# Mutations in a minibinder against an IS110 family transposase

The target was an IS110 family transposase from Enterobacteriaceae, possibly a single domain of it.

Target sequence: MSRLNIIGIDLAKTNFYLFSLSPEGKPGGRIKLSREKLIGWFTTQSRMIVAMEACGASHHWAREIQKTGHDVVMLPAQHVRAYQRRQKNDYNDAQAIAEACWHGTIRPVPVKTLWKVRTSS

Starting binder sequence: SYPIELLAGSLGKLQDKAAALRAGRPLSEDERERLRRAFAVWRKEAAGEFPEDVQRLMDEAFRLVIAGRLSRRELEEAERALREAEAYLRRLRQ

Here is the predicted structure of the unmutated complex.
């Protein structure tokens, strides 16, 4: 009962696109949020794992989202690229981010996962 | 839509905390504070977006659960309000 949903955020567009996965990796939903609504929306959500690509802008949002009570994961772009689709769908990158995070959390060994939980340098 | 996602998220958050209360675990002060913040967002952003009875159900559920320790009757009231709000949300999907 303590496994968390994962939500991937694509911060690269004017609006933010979000795609969620259940703990089992099943699609749970998607939402587009303006910059002004993002923190408010997370404030109303139960704790989840929030994944984003590591880039200049993502550190600010990671910190603000952490303040609302969520576990934030920042992923190298190279890792996300493996899950990207070619189709023109605004949610494809958010889905790729969520999938990259989910696969990192299910790796089967008792050692720490390979994903960075916080900003790398 | 954003209002519908706000209702769904708020409902889920309240259901999780009501389940903790049902299990006999009072809410921590940190949990209560996070609920107060969620309630403020709900009141600001959901105002006028739903029928009055749905608004009242959610407002009632928020106020009850934020107390963080409920009598049996109060918990039953919160759970009933949440079930009715969930039924409304399910009808929106049909």
């Amino acid at each position: 009962m303590s496994r968390l949903n994962i939500i991937g955020i694509d911060l690269a567009k004017t609006n933010f696109y979000l795609f969620s996965l259940s703990p089992e990796g099943k699609p749970g939903g998607r939402i587009k949020l303006s910059r002004e609504k993002l923190i408010g929306w997370f404030t109303t959500q139960s704790r989840m794992i929030v994944a984003m690509e590591a880039c200049g802008a993502s550190h600010h949002w990671a910190r603000e989202i952490q303040k609302t009570g969520h576990d934030v994961v920042m992923l190298p772009a190279q890792h996300v690229r493996a899950y990207q689709r070619r189709q023109k769908n605004d949610y494809n990158d958010a889905q790729a981010i969520a999938e990259a995070c989910w696969h990192g959390t299910i790796r089967p060994v008792p050692v720490k996962t390979l994903w960075k939980v916080r900003t790398s340098s | 839509s954003y209002p519908i996602e706000l209702l769904a998220g708020s409902l889920g958050k309240l259901q999780d905390k009501a389940a903790a209360l049902r299990a006999g675990r009072p809410l921590s002060e940190d949990e209560r504070e996070r609920l107060r913040r969620a309630f403020a967002v709900w009141r600001k952003e959901a105002a006028g977006e739903f029928p009055e009875d749905v608004q009242r159900l959610m407002d009632e559920a928020f106020r009850l659960v934020i107390a963080g320790r409920l009598s049996r009757r109060e918990l039953e009231e919160a759970e009933r309000a949440l079930r009715e709000a969930e039924a409304y949300l399910r009808r929106l999907r049909q």

All structures and binding outcomes described here were predicted by computation, and none was measured in an experiment.

## Contacts along binder helices 1 and 2

Step 1 introduced K13A/R34D/A38T into the starting binder. Its Lys13 had rested on target Thr44 and hydrogen-bonded to the Gln45 backbone, its Arg34 had bonded to the backbone of target Lys67 and Thr68, and its Ala38 had sat against target Thr43 and Thr44. The predicted effect was strongly negative, and no reliable complex emerged. Lost hydrogen bonds or crowding by the branched threonine could have been responsible, but the mutations were not separated.

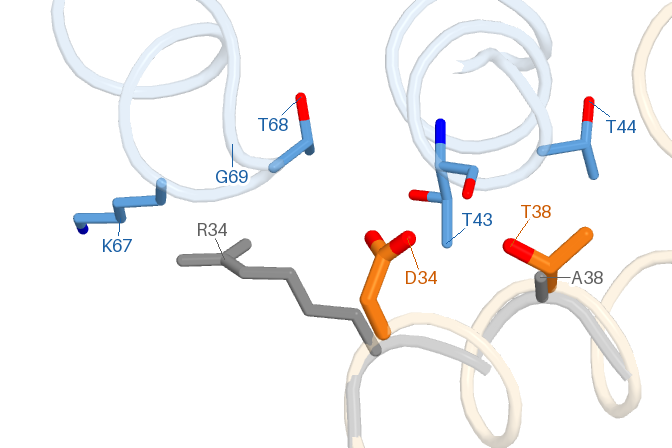
R34D and A38T, overlaid on the earlier pose near target Thr43, Thr44, Lys67 and Thr68, with old side chains in gray, new ones in orange and target residues in blue. The close-ups each come from a single predicted structure, whose polar contacts are dashed; the discussion ignores those that don't recur across predictions.

In step 2, Y2F/K13Q/E45Y altered binder Lys13 again, along with Tyr2, which lay against target Leu33, Lys37 and Trp41, and Glu45, which formed a salt bridge with target Lys37. The result was a large predicted loss. The binder could not be placed with confidence, and the damage could not be assigned among the missing tyrosine hydroxyl and the two missing charges.

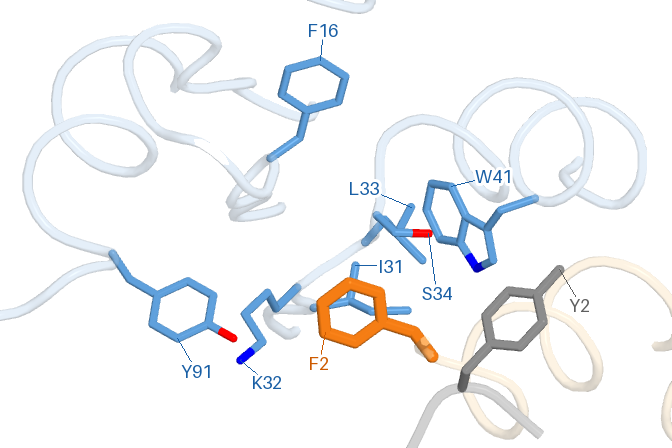
Y2F, overlaid on the earlier pose near target Ile31, Leu33 and Trp41.

## Binder helix 1 and a site on helix 4

Step 3, E86Q, neutralized a glutamate on binder helix 4 that had no persistent contact with the target. It was predicted to be tolerated, and the starting design remained the current lead. The glutamine also stayed clear of the target, which probably explained the indifference.

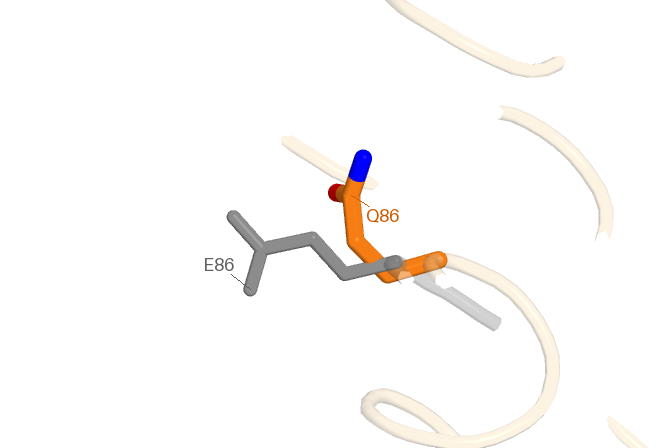
E86Q, with no target residue near enough to be drawn.

Binder Gly12 only grazed Ser46 in a target loop, and step 4 replaced it through G12S. The modelled interaction got weaker, although the serine hydrogen-bonded to target Ser46 through both its side chain and its backbone. These contacts did not explain the loss, but they showed that extra hydrogen bonds need not improve a design.

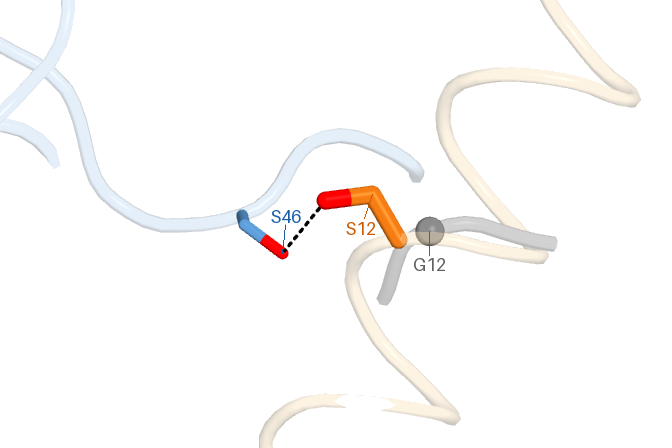
G12S beside target Ser46.

Step 5, E5K, reversed the charge of a binder residue lying against Ile31 on a target strand. The predicted effect was neutral, and the mutation was not kept. Lysine made the same contact, suggesting that the isoleucine met the aliphatic stem common to both side chains and that the terminal charge mattered little.

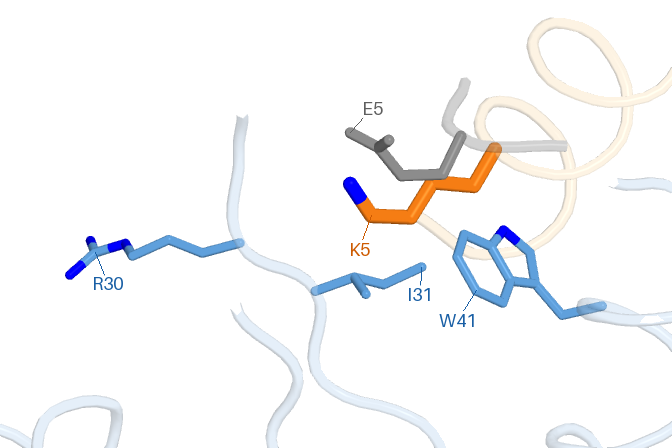
E5K near target Arg30, Ile31 and Trp41.

In step 6, Y2P alone removed the binder ring that covered target Leu33, Lys37 and Trp41. This was predicted to be severely damaging, and it left no credible bound arrangement. Proline probably could not reach across this largely nonpolar patch, and its constrained backbone may also have altered the start of the helix.

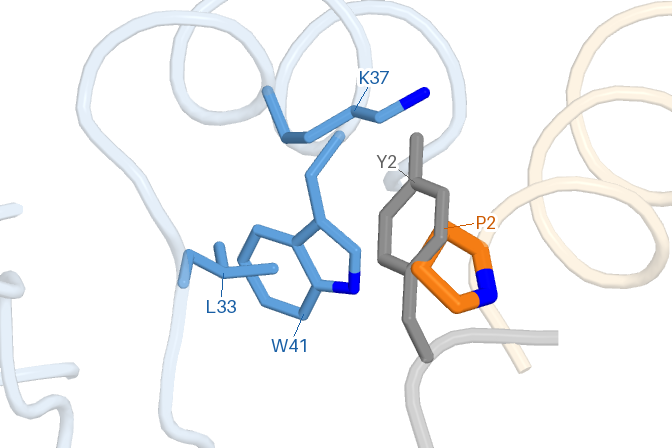
Y2P near target Leu33, Lys37 and Trp41.

## Around the target helix bearing Thr43 and Thr44

Step 7 applied W42T to binder helix 2, where the tryptophan made no lasting target contact. The modelled interaction got stronger, and the variant became the current lead. The threonine merely brushed target Thr44, but binder Leu6 now lay against target Trp41 and binder Lys13 against target Gln45. The salt bridge from binder Glu45 to target Lys37 disappeared, so it was evidently dispensable. Removing the bulky indole may have let the binder helices settle more favorably on the target.

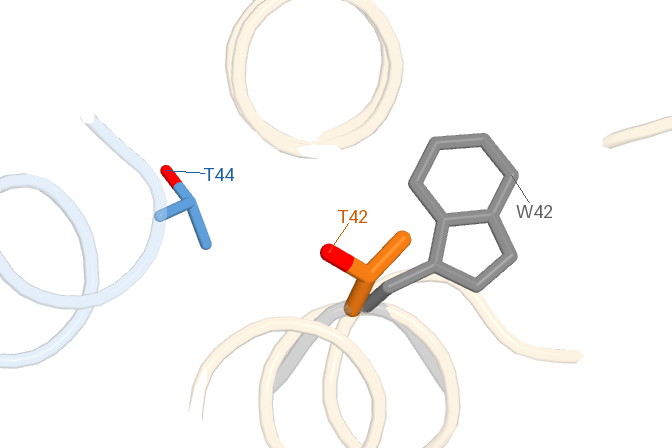
W42T beside target Thr44.

In the current lead, binder Ala38 lightly touched target Thr43 and Thr44. Step 8 enlarged it with A38F and produced a large predicted loss, with no dependable placement of the binder. The space facing the target helix was probably too shallow for a phenyl ring; a light contact did not necessarily mean there was room to fill.

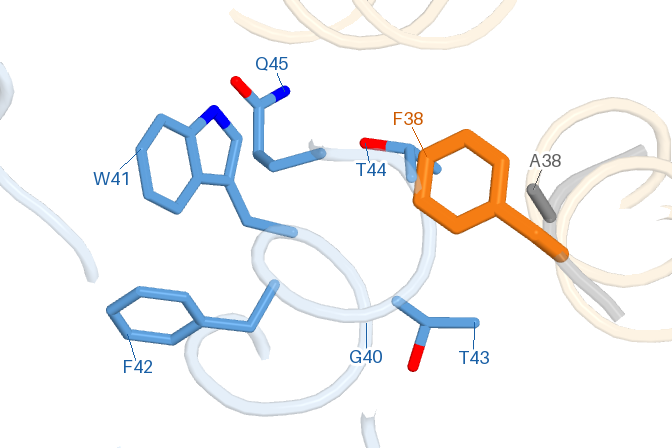
A38F, overlaid on the earlier pose near target Gly40, Thr43 and Thr44.

Step 9, R37Q, changed a binder arginine in marginal contact with target Thr43. The modelled interaction was essentially unchanged, and the arginine was retained. Glutamine touched the threonine just as lightly, so the positive charge appeared to contribute little in this design.

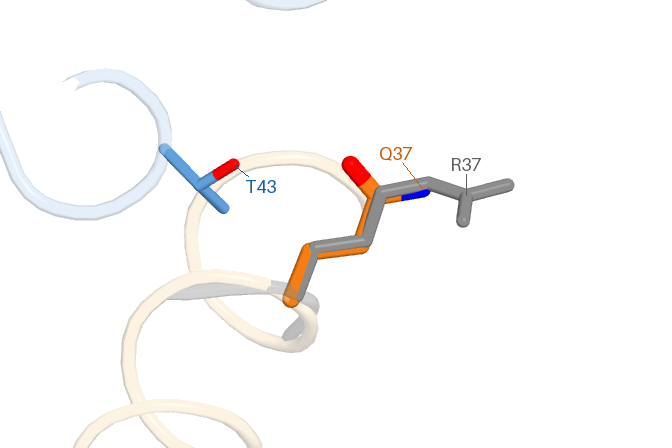
R37Q beside target Thr43.

Binder Val41 nestled against target Gly40, Thr43 and Thr44 until step 10 introduced V41N. The predicted effect was sharply negative, and the complex was no longer modelled with confidence. Glycine leaves a shallow hollow on a helix, which valine and the flanking threonine methyl groups can close off. An amide of similar size would probably have shed water there without finding good hydrogen-bonding partners.

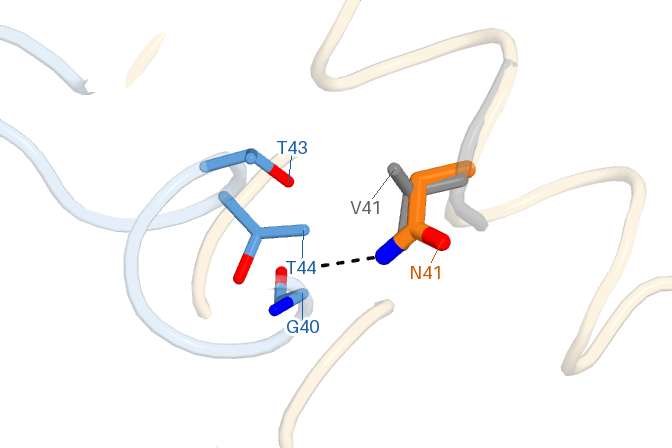
V41N near target Gly40, Thr43 and Thr44.

Step 11 returned to binder Tyr2, now resting on target Leu33 and Lys37, with Y2R. The mutation was predicted to be highly damaging, and no trustworthy pose was obtained. Arginine offered length but no aromatic ring, and it would have brought a positive charge near target Lys37. Together with the proline result, this suggested that the patch suited a broad, uncharged side chain.

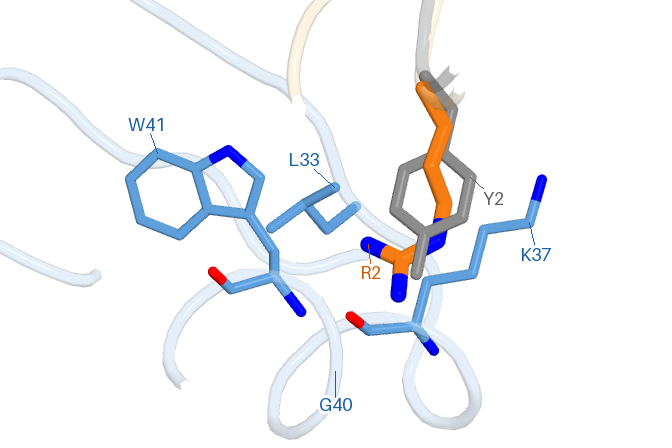
Y2R, overlaid on the earlier pose near target Leu33, Lys37 and Trp41.

In step 12, D16Q replaced the binder aspartate that hydrogen-bonded to target Ser46. There was neither a predicted gain nor a loss, and the current lead stood. Glutamine kept only a faint contact with the serine. The original bond was probably worth little, as is common where water can substitute for a partner.

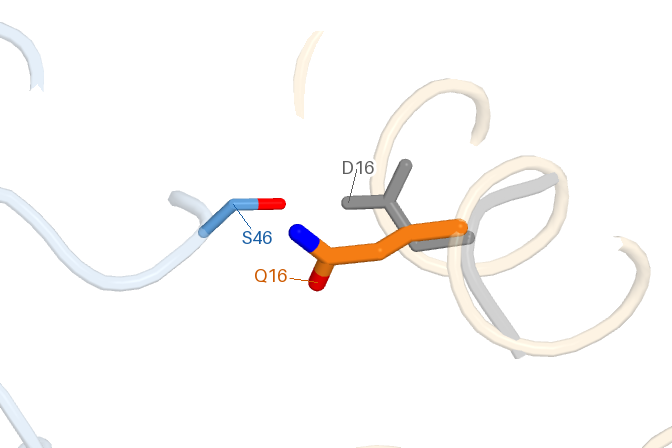
D16Q beside target Ser46.

Step 13, V41F, put an aromatic ring in place of the binder valine that met target Gly40, Thr43 and Thr44. The modelled interaction got much weaker. The phenylalanine lay against target Lys37, Gly40 and Trp41, away from the threonines. Binder Lys13 gained contact with target Thr43, and binder Ala38 with both threonines. However, binder Glu5 left target Ile31, binder Leu6 left target Trp41, and binder Arg34 lost its bond to the target Thr68 backbone. The ring apparently displaced the binder, so the site seemed to select for size as well as nonpolar character.

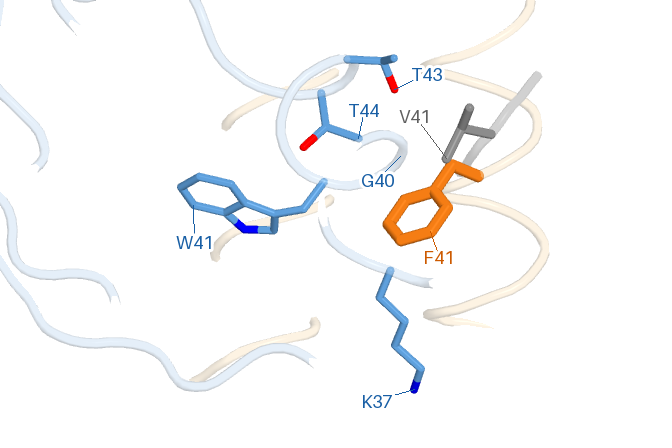
V41F near target Lys37, Gly40, Trp41, Thr43 and Thr44.

## The target loops at Gln45 and Gly69, and outlying binder positions

Step 14 combined G9N/S10N/R34S. Binder Gly9 had skimmed target Thr44 and Gln45, binder Ser10 had skimmed Thr44, and binder Arg34 had bonded to the backbone of target Lys67 and Thr68. A large predicted loss followed. Binder Asn9 pressed against and hydrogen-bonded to target Thr44 and Gln45, while binder Asn10 remained in slight contact and Ala38 settled on target Thr44. Binder Ser34 made no stable contact. The new bonds may have failed to offset the vacancy at position 34, or the asparagines may have crowded a close approach.

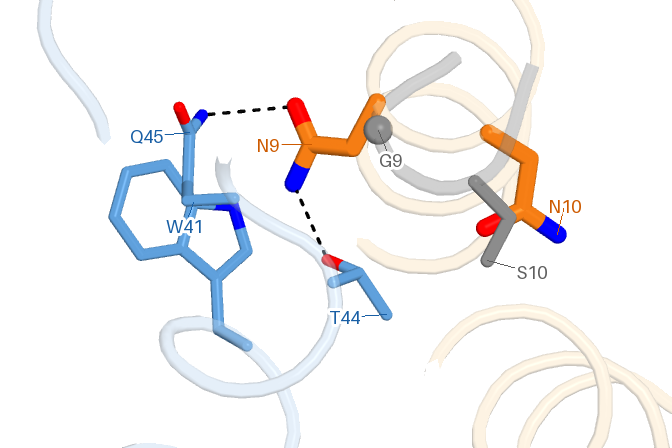
G9N and S10N near target Trp41, Thr44 and Gln45.

In step 15, R34Y alone replaced the binder arginine bonded to the backbone of target Lys67 and Thr68. It was predicted to be advantageous and joined W42T in the current lead. The tyrosine lay against target Thr68 and Gly69, and binder Arg37 took up a hydrogen bond to the target Lys67 backbone, although binder Lys13 no longer rested on target Gln45. A flat ring probably suited the exposed glycine where the target helix ended, adding surface contact while a nearby arginine satisfied the backbone.

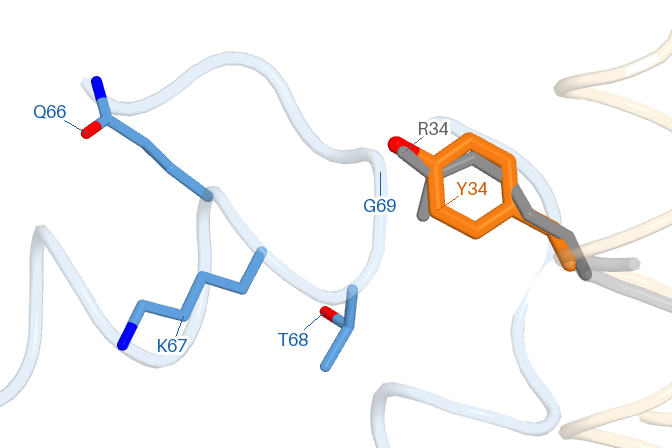
R34Y near target Lys67, Thr68 and Gly69.

Step 16 introduced G9Q/K13Q/R37H. Binder Gly9 lay just within reach of target Thr44 and Gln45, and binder Arg37 held the target Lys67 backbone. Binder Lys13 bonded to the target Gln45 backbone and, through its own backbone, to target Ser46. The predicted effect was strongly negative, with no convincing complex. Added bulk at position 9 or shorter hydrogen-bond donors at 13 and 37 were plausible causes, but none was isolated.

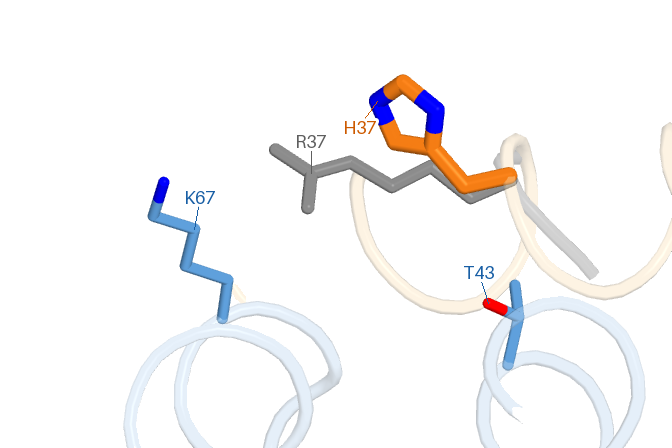
R37H, overlaid on the earlier pose near target Thr43 and Lys67.

Step 17, F39Q, changed a phenylalanine on binder helix 2 that did not consistently touch the target. It was predicted to be tolerated but was not carried forward. Glutamine likewise made no regular contact, suggesting that the ring was not needed to support the binding face.

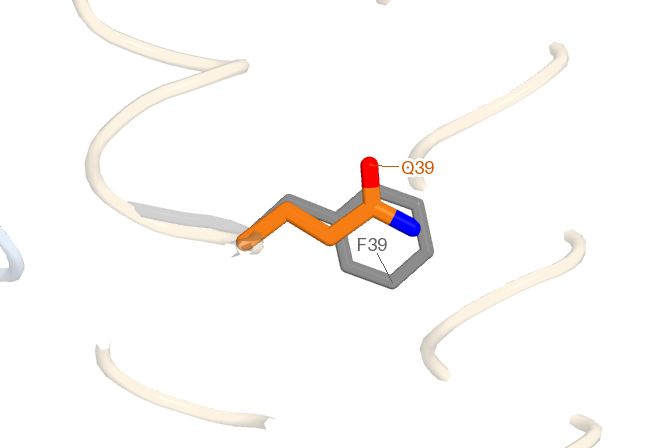
F39Q, with no target residue in drawing range.

In step 18, S10N/R37H/A38I altered binder Ser10, whose backbone bonded to that of target Thr44, binder Arg37, which bonded to the target Lys67 backbone, and binder Ala38, which grazed target Thr43 and Thr44. The modelled interaction became far weaker, and the binder's position was uncertain. Crowding by isoleucine would have fitted the earlier losses with threonine and phenylalanine at position 38, although the other mutations had also appeared in unfavorable combinations.

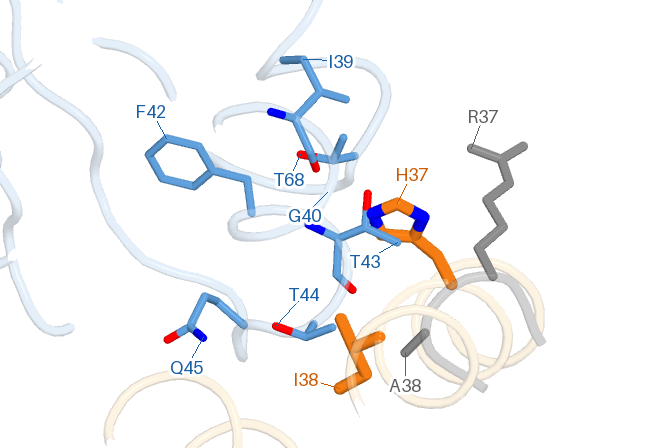
R37H and A38I, overlaid on the earlier pose near target Thr43, Thr44 and Thr68.

Step 19, K17S/L21I/E84R, changed residues on binder helices 1 and 4, none of which had a sustained target contact. The outcome was a predicted gain, and this variant became the current lead. The new residues also stayed off the target, while binder Lys13 regained its contact with target Gln45. A subtle adjustment of the binder's fold was possible, but the contacts offered little explanation and no single mutation could be credited.

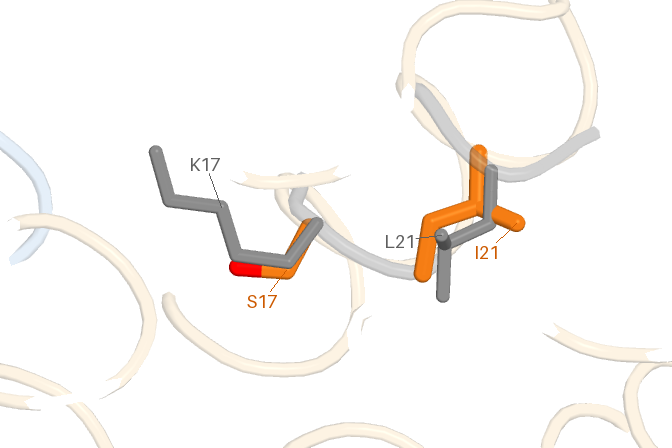
K17S and L21I, with no target residue close enough to appear.

## What the target wants from a binder

The best design overall carried K17S/L21I/R34Y/W42T/E84R. Its interface was modelled with confidence, and its predicted binding was far better than that of the starting design.

Final binder sequence: SYPIELLAGSLGKLQDSAAAIRAGRPLSEDEREYLRRAFAVTRKEAAGEFPEDVQRLMDEAFRLVIAGRLSRRELEEAERALRRAEAYLRRLRQ

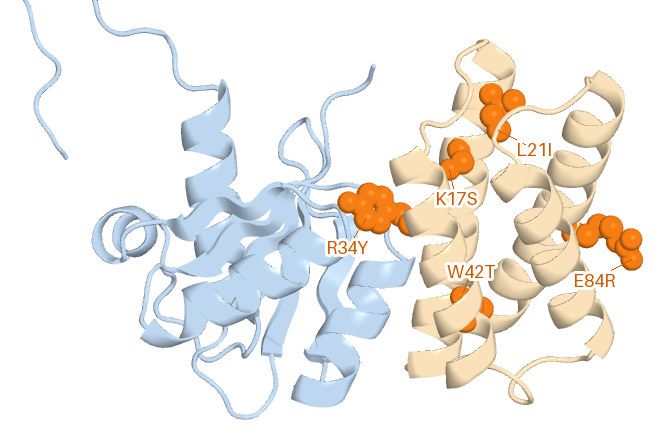
The final complex, with the target in pale blue, the binder in pale orange and side chains that differ from the start as orange spheres.

The predictions favored a close fit around the target helix running through Lys37, Gly40, Trp41, Thr43 and Thr44. On the binder, this called for a compact nonpolar valine at 41 and a small residue at 38. Binder Leu6 covered target Trp41 and Thr44, and the backbone of binder Ser10 bonded to that of target Thr44. Behind these contacts, threonine was preferred to tryptophan at binder position 42.

Tyrosines were favored on either side. Binder Tyr2 lay on target Leu33 and Lys37 and bonded to the Lys37 backbone, while binder Tyr34 covered target Thr68 and Gly69. Long hydrogen-bond donors reached the target backbone, binder Lys13 at Gln45 and binder Arg37 at Lys67. Their importance was less certain, since Lys13 was changed only in combinations and Arg37 was replaceable before its bond formed. Binder positions 5, 16, 39 and 86 accepted the substitutions tried.

The predictions disfavored an aromatic ring at binder position 38 or 41, a polar amide at 41, proline or arginine at 2, and serine at 12. Combinations that enlarged binder Gly9 or Ser10 also fared poorly. Overall, the models rewarded side chains that fitted the target's surface more consistently than those that added hydrogen bonds.